# Substitutions in a 73-residue minibinder against halobacterial thioredoxin

The target is thioredoxin from Halobacteria.

Target sequence: MAATDHDRIVHVDDDSYETAVGDGLVLLDFWAEWCGPCTALGPVVEEHPRLTVAKIDADENEATMEEFGVRSIPTMILFERGEPVEVFAGKVAYPKLERAIEKHA

Starting design: NNHNLSPAERRILRIARIVLRKLFVKYVKAMFAVVAAGGPGMERDADRAKARFERKHSKIYKKTAKKLKAVRQ

Structure prediction before any mutation:
């Protein structure tokens, strides 16, 4: 059983990410299995009912990485109705992440 | 969006989206440069990159609104 089996945490790829981020408030999470500092996002979705997390594997999805200039992980991009509005490069503390979510909620 | 957008309005919004996407990619690259440099002042530099993005985003948004108003009369 995966720790990320939350209804509002979904997995996307180069072909599906645009649809996933196109509506509402979505945090696109660039991750990889080898990423020790990547952030667990279960608590964030529990605190923010309007937020969806779309997880995209950085090792398998080079087109989306290149499209946004993402060169390393962890990286997250916040989308508001399909428009990218914030980027979090590197490890980010929950309070900073939550403030950005609330600003756009 | 309003389903009654004219061809001129659609062109204005499409161009704005392209400009905003390019602006955002520049912001992403600036943030990677901040993280790569590291050290004291990293958080301030990240905040400055974010603020520059937000200022330019707001400026493009306002210009787009003016263009839309001009073609709608």
């Amino acid at each position: 059983m995966a720790a990320t089996d939350h209804d509002r945490i979904v997995h996307v790829d180069d072909d599906s990410y645009e649809t996933a981020v196109g509506d509402g408030l979505v945090l696109l999470d660039f991750w990889a299995e080898w990423c020790g500092p990547c952030t667990a996002l279960g608590p964030v979705v529990e605190e923010h009912p309007r937020l969806t997390v779309a997880k995209i594997d950085a090792d398998e999805n080079e087109a989306t990485m290149e499209e946004f200039g993402v060169r390393s992980i962890p990286t997250m991009i916040l989308f508001e109705r399909g428009e990218p509005v914030e980027v979090f490069a590197g490890k980010v503390a929950y309070p900073k992440l939550e403030r950005a979510i609330e600003k756009h909620a | 969006n309003n389903h009654n957008l004219s061809p001129a309005e659609r062109r204005i919004l499409r161009i704005a989206r392209i400009v905003l996407r390019k602006l955002f990619v520049k912001y992403v690259k600036a943030m990677f440069a901040v993280v790569a440099a590291g050290g004291p002042g990293m958080e301030r530099d990240a905040d400055r990159a974010k603020a520059r993005f937000e200022r330019k985003h707001s400026k493009i948004y306002k210009k787009t609104a003016k263009k839309l108003k001009a073609v709608r009369q």

Every structure here is a model, and every effect on binding is a computed estimate from a model's interface score, not a laboratory measurement.

## L20Y + V35I + F53V

Compared with the starting design, L20Y + V35I + F53V is computed to be strongly unfavorable, so the starting design remains the working design. Leu20 and Val35 sit on the binder's first helix, against the target's Glu83 and Ala89; Phe53, on the second helix, rests on the target's Val85. Tyr20 gains a hydrogen bond to the backbone of Pro84, and Ile35 keeps Ala89, but Val53 touches nothing steadily. The smaller side chain probably cannot fill the space of the phenyl ring, though the three substitutions are not separated.

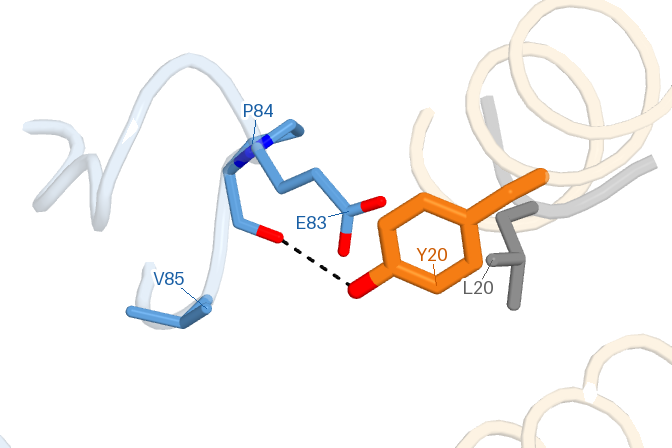
Close-up of L20Y, with the old side chain in gray, the new one in orange and the target's Glu83, Pro84 and Val85 in blue. Only one of the repeated predictions is pictured each time, with dashes for its possible hydrogen bonds; the text counts only contacts that most of the models share.

## F24K + V25L + M31A

F24K + V25L + M31A is computed to be strongly unfavorable, and the working design does not change. All three positions are on the first helix. Phe24 spans the target's Phe68, Ile77, Pro84, Val85, Glu86 and Val87, while Val25 meets Phe68 and Met31 meets Val87. The model finds no reliable placement for the variant, so its new contacts cannot be read. A likely contributor is Lys24, which would bring a charge to a largely nonpolar surface.

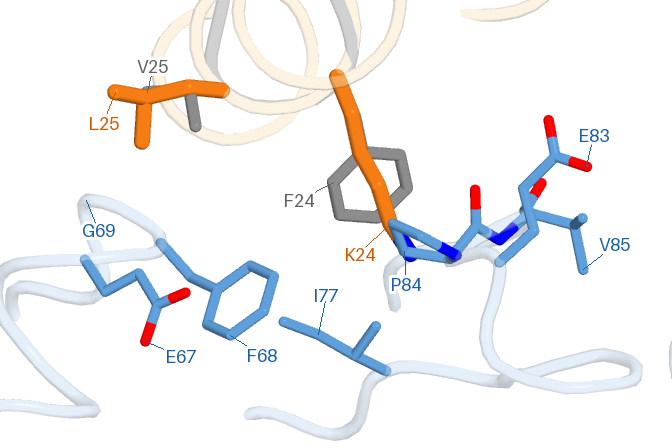
Close-up of F24K and V25L, laid onto the earlier design's pose, with the target's Glu67, Phe68, Gly69, Ile77, Glu83, Pro84 and Val85.

## V35A + D47E + F53D

The round with V35A + D47E + F53D is also computed to be strongly unfavorable and is not carried forward. Val35 covers the target's Ala89, Phe53 covers Val85, and Asp47, on the second helix, only grazes Lys96. Again the variant has no dependable pose. Asp53 would set a negative charge against a valine, a poor match in polarity, but the shared result cannot be assigned to it alone.

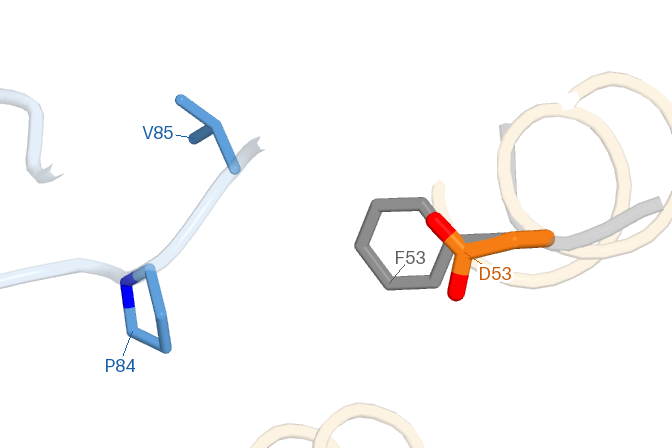
Close-up of F53D, laid onto the earlier design's pose, with the target's Pro84 and Val85.

## L20M + F24Y + K29A

For L20M + F24Y + K29A the computed effect is strongly unfavorable, leaving the working design as it was. Leu20 lies beside the target's Glu83, Phe24 occupies the broad patch from Phe68 to Val87, and Lys29 has no steady partner. The model does not place this variant with confidence. Tyr24 keeps an aromatic ring but adds a polar hydroxyl, which may suit the nonpolar patch less well.

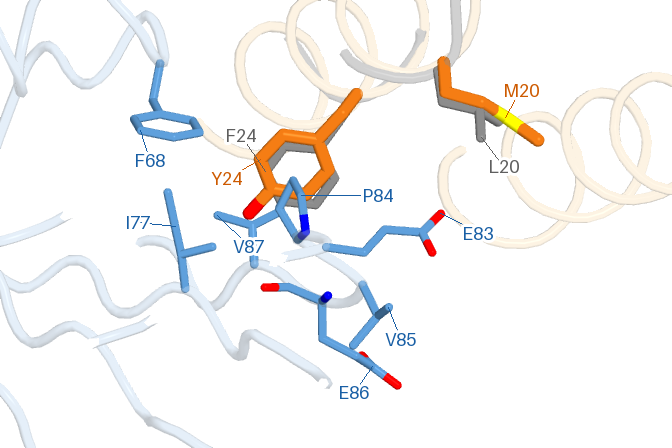
Close-up of F24Y and L20M, laid onto the earlier design's pose, with the target's Phe68, Ile77, Glu83, Pro84, Val85, Glu86 and Val87.

## F24K + V35D + D47Q

F24K + V35D + D47Q is computed to be strongly unfavorable, and none of it is kept. Phe24 and Val35 both face nonpolar target side chains, the latter at Ala89; Asp47 has only its slight contact with Lys96. No trustworthy pose emerges. The round replaces two nonpolar side chains with charged ones, a plausible reason for the result, although their separate effects remain unknown.

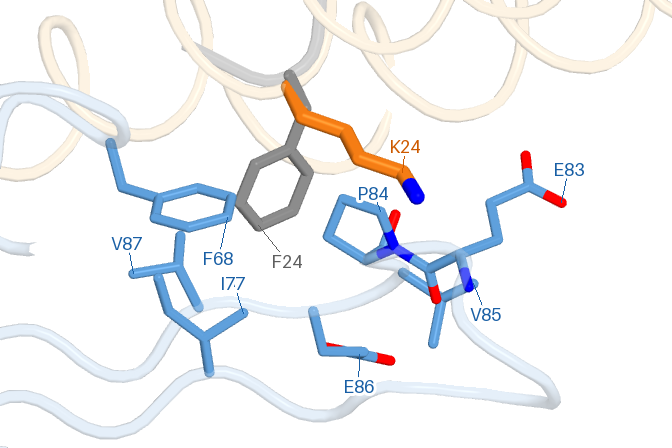
Close-up of F24K, laid onto the earlier design's pose, with the target's Phe68, Ile77, Glu83, Pro84, Val85, Glu86 and Val87.

## F32Q + D45N + H57R

F32Q + D45N + H57R is computed to be favorable, and all three substitutions enter the working design. On the first helix, Phe32 lies over the target's Val70, Arg71, Ser72, Thr75 and Ala89. Gln32 keeps Val70 and forms hydrogen bonds to the backbone of Arg71 and Ser72 and to Thr75. On the second helix, Asn45 touches nothing, as Asp45 did, while Arg57 brushes Glu83 and Val85. Phe24 loses Phe68 and Phe53 loses Val85, so the gain is not uniform. The amide of Gln32 probably suits this polar loop better than a phenyl ring, but Arg57 may contribute too.

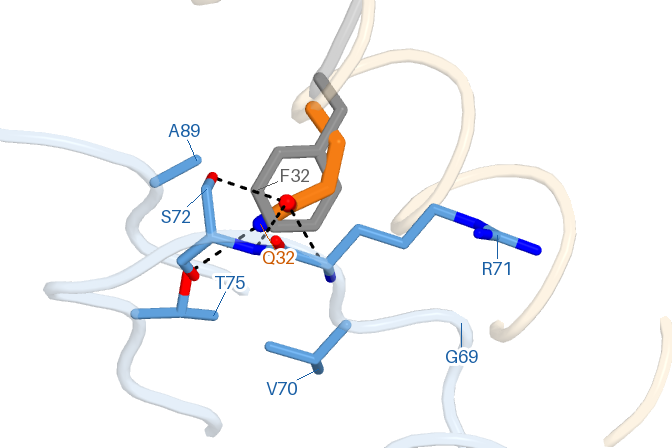
Close-up of F32Q, with the target's Gly69, Val70, Arg71, Ser72, Thr75 and Ala89.

## R17Q + V28F + E54H

Against the new working design, R17Q + V28F + E54H is computed to be strongly unfavorable and is set aside. Arg17 has no steady contact; Val28, on the first helix, nestles against the target's Val70 and Val87; Glu54, on the second, lies near the like-charged Glu86. The variant's pose is unreliable. Phe28 may be too bulky for the space valine occupies, but the round does not isolate it.

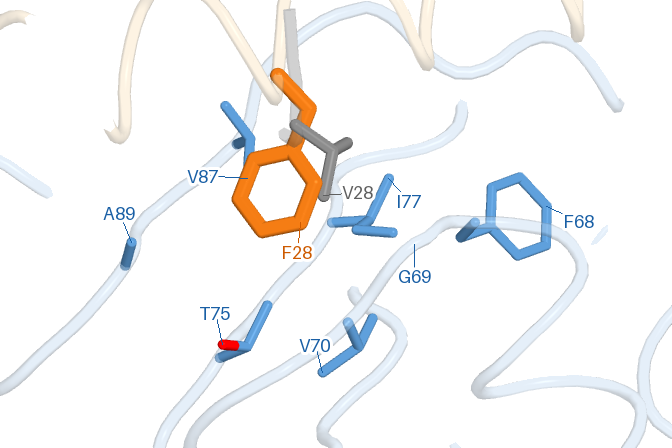
Close-up of V28F, with the target's Phe68, Gly69, Val70, Thr75, Ile77, Val87 and Ala89.

## F24W + V25R

F24W + V25R is computed to be strongly unfavorable, so neither substitution is retained. Yet the contacts look richer: Trp24 keeps all of Phe24's partners and adds the target's Phe68, while Arg25 forms a salt bridge with Glu67 and a hydrogen bond to its backbone. One visible drawback is that the binder's Lys29 now lies near the target's Arg71, a like charge. That hardly accounts for so large an effect, and the contacts leave it unexplained.

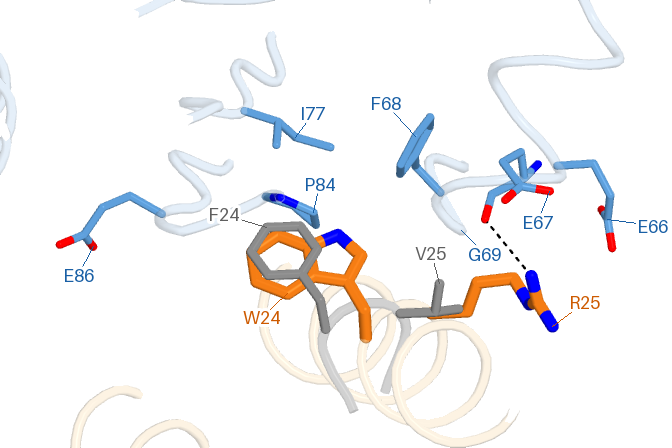
Close-up of F24W and V25R, with the target's Glu66, Glu67, Phe68, Gly69, Ile77, Pro84 and Glu86.

## L20I + F24Y + E54D

With L20I + F24Y + E54D the computed effect is strongly unfavorable, and the working design stands. Ile20 grazes the target's Glu83 much as Leu20 does. Tyr24, however, keeps only Pro84 from Phe24's set, losing Ile77, Val85, Glu86 and Val87. Asp54 is shorter than Glu54 and has no steady contact. Gln32 also exchanges Thr75 for the backbone of Gly69, and Arg21 leaves Phe68. The shrunken contact at position 24 is the clearest likely cause.

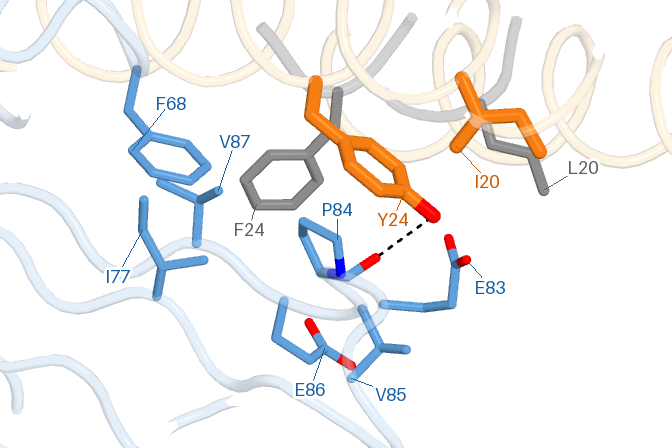
Close-up of F24Y and L20I, with the target's Phe68, Ile77, Glu83, Pro84, Val85, Glu86 and Val87.

## L20V + F24M

L20V + F24M is computed to be unfavorable, though less severely, and is not adopted. Met24 holds every partner of Phe24 and adds the target's Phe68; Val20 moves onto Pro84. Nearby, Arg21 gains a salt bridge with the target's Glu18, whereas Gln32 loses its hydrogen bond to Thr75. The contacts mostly improve, so they do not explain the result.

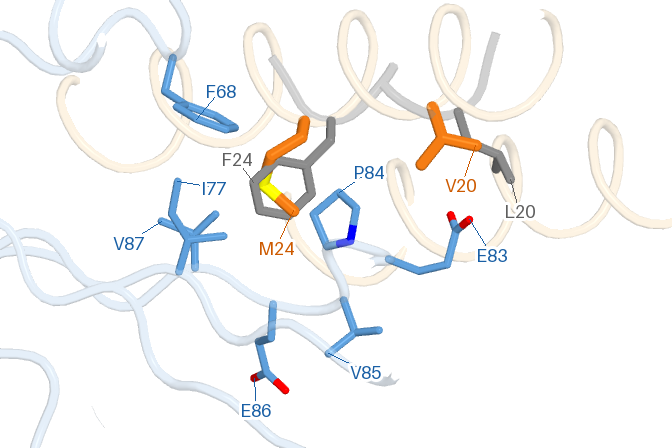
Close-up of F24M and L20V, with the target's Phe68, Ile77, Glu83, Pro84, Val85, Glu86 and Val87.

## L20G + K29E + Y61R

L20G + K29E + Y61R is computed to be essentially neutral, and the working design is kept. Gly20 gives up Leu20's light contact with the target's Glu83, and Glu29 only skims Gly69, where Lys29 rests more fully. On the second helix, Arg61 replaces Tyr61's hydrogen bond to Glu83 with a salt bridge. That pairing of opposite charges may offset the small losses elsewhere.

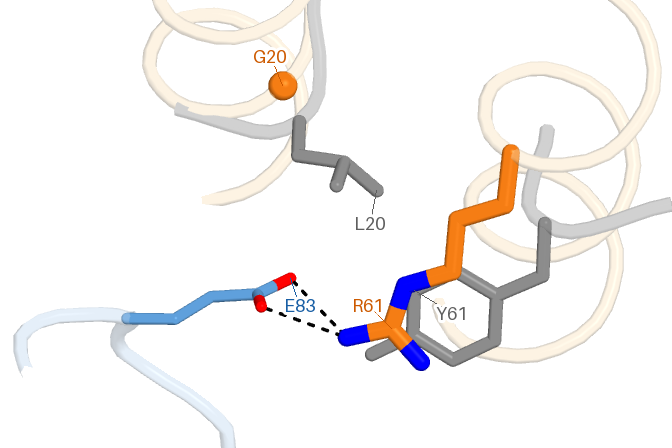
Close-up of Y61R and L20G, with the target's Glu83.

## A49V + Y61H

A49V + Y61H is computed to be favorable, and both substitutions join the working design. Both positions are on the second helix. Val49 touches no target residue, just like Ala49, and His61 preserves Tyr61's hydrogen bond to the target's Glu83. The visible changes lie elsewhere: Phe24 regains Phe68, Phe53 regains Val85, and Gln32 trades Thr75 for the backbone of Gly69. The recovered nonpolar contacts may help, but which substitution prompts them is unclear.

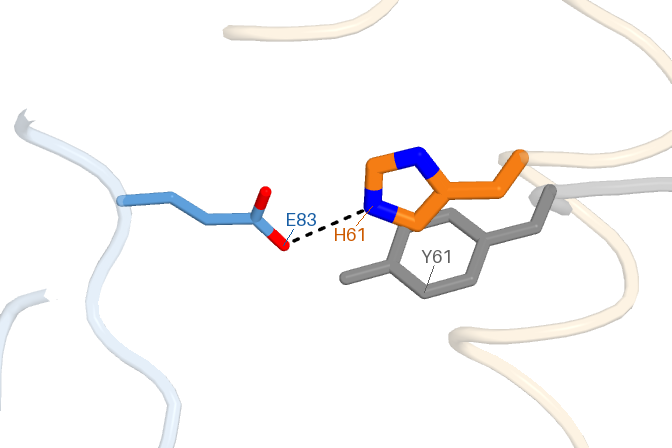
Close-up of Y61H, with the target's Glu83.

## V35L + R57H

Against the updated working design, V35L + R57H is computed to be unfavorable and is left out. Leu35 still covers the target's Ala89. His57 makes a hydrogen bond to Glu83 in place of Arg57's salt bridge, and Gln32 gains one to Ser72. The weaker charge pairing at position 57 is a reasonable explanation, although the larger Leu35 could also matter.

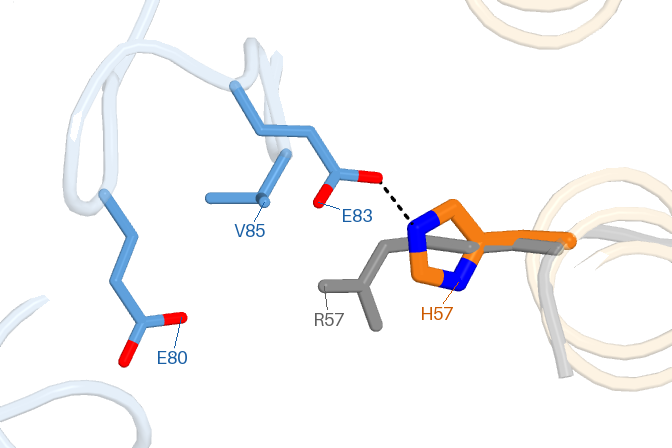
Close-up of R57H, with the target's Glu80, Glu83 and Val85.

## R17K + P40K + F53R

R17K + P40K + F53R is computed to be unfavorable, with no change to the working design. Lys17 gains a salt bridge with the target's Glu18, and Lys40, in a loop, touches nothing. Arg53 gives up Val85 for a hydrogen bond to the backbone of Pro84. Phe24 also loses Phe68, and Val28 loses Val70. The lost nonpolar contacts probably outweigh the new polar ones.

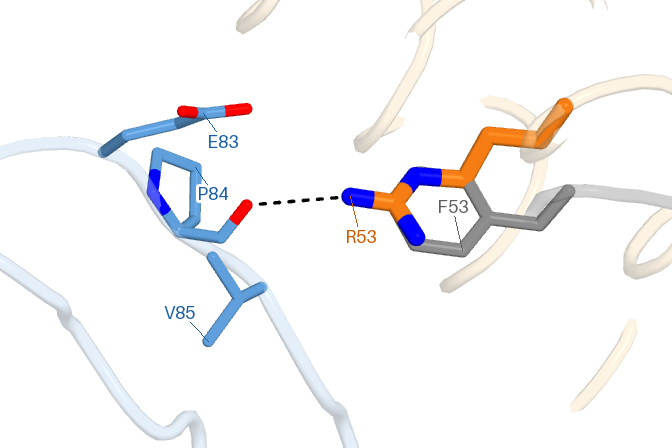
Close-up of F53R, with the target's Glu83, Pro84 and Val85.

## V25D + K29M + E54A

V25D + K29M + E54A is computed to be strongly unfavorable and goes no further. Val25 sits on the target's Phe68; Asp25 merely skims Glu67, a residue of like charge. Met29 loses a slight contact with Gly69, and Ala54 cannot form Glu54's salt bridge with Lys103. Phe24 and Val28 also lose contacts. Arg21 gains a hydrogen bond to the backbone of Glu67, but the loss of nonpolar contact and charge pairing likely dominates.

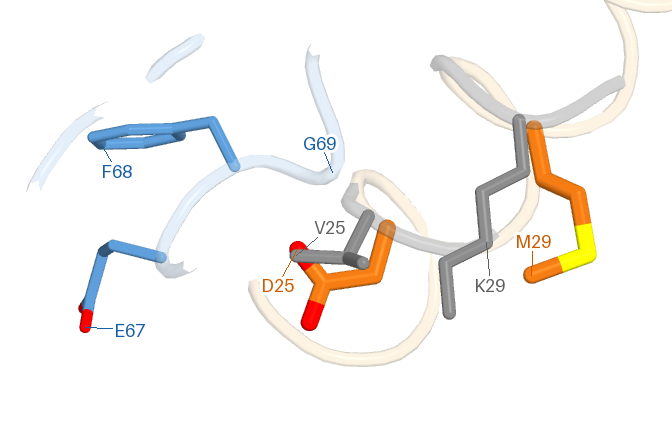
Close-up of V25D and K29M, with the target's Glu67, Phe68 and Gly69.

## Y27R + V28E + M31F

Y27R + V28E + M31F is computed to be strongly unfavorable, and the working design stays put. These first-helix residues converge on the target's Val87, with Tyr27 also reaching Glu86 and Val28 reaching Val70. The variant has no dependable pose. Glu28 would place a charge between two valines, a plausible problem, but its neighbors change as well.

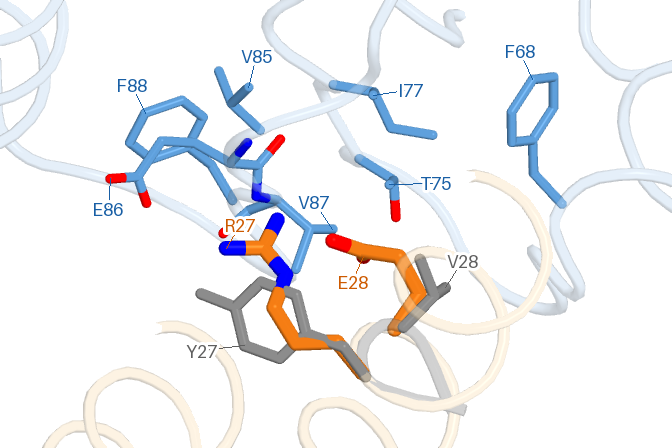
Close-up of V28E and Y27R, laid onto the earlier design's pose, with the target's Phe68, Thr75, Ile77, Val85, Glu86, Val87 and Phe88.

## The final design

The final design carries F32Q + D45N + A49V + H57R + Y61H and is computed to be strongly favorable relative to the starting design.

Final design: NNHNLSPAERRILRIARIVLRKLFVKYVKAMQAVVAAGGPGMERNADRVKARFERKRSKIHKKTAKKLKAVRQ

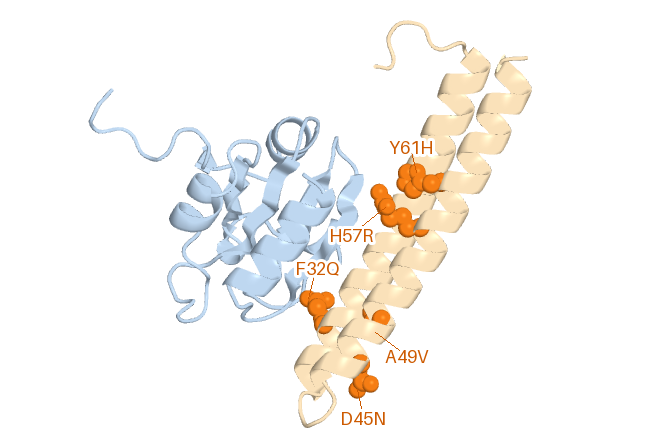
The whole final complex, with the target in pale blue, the binder in pale orange and the side chains that differ from the start as orange spheres.

## What this target wants from a binder

The predictions favor a nonpolar stripe along the first helix. Phe24 is its center: lysine, tyrosine, tryptophan and methionine all appear in unfavorable rounds, even where contacts survive, so filling the patch is not enough. Val25, Val28 and Val35 favor staying as compact nonpolar residues, and charge there is best avoided. Phe53 extends the stripe to Val85; valine, aspartate and arginine all fare poorly there, always alongside other substitutions.

At the stripe's edge, position 32 favors glutamine, whose polar side chain can bond to the loop from Gly69 to Ser72. The second helix favors groups that answer the target's acidic Glu83: arginine at 57 and a hydrogen-bonding histidine at 61. Glu54 is worth keeping for Lys103, despite its closeness to Glu86. Position 20 tolerates glycine in one neutral round, so its contact seems minor. Since no substitution is tested alone, these remain preferences of the model, not proven rules.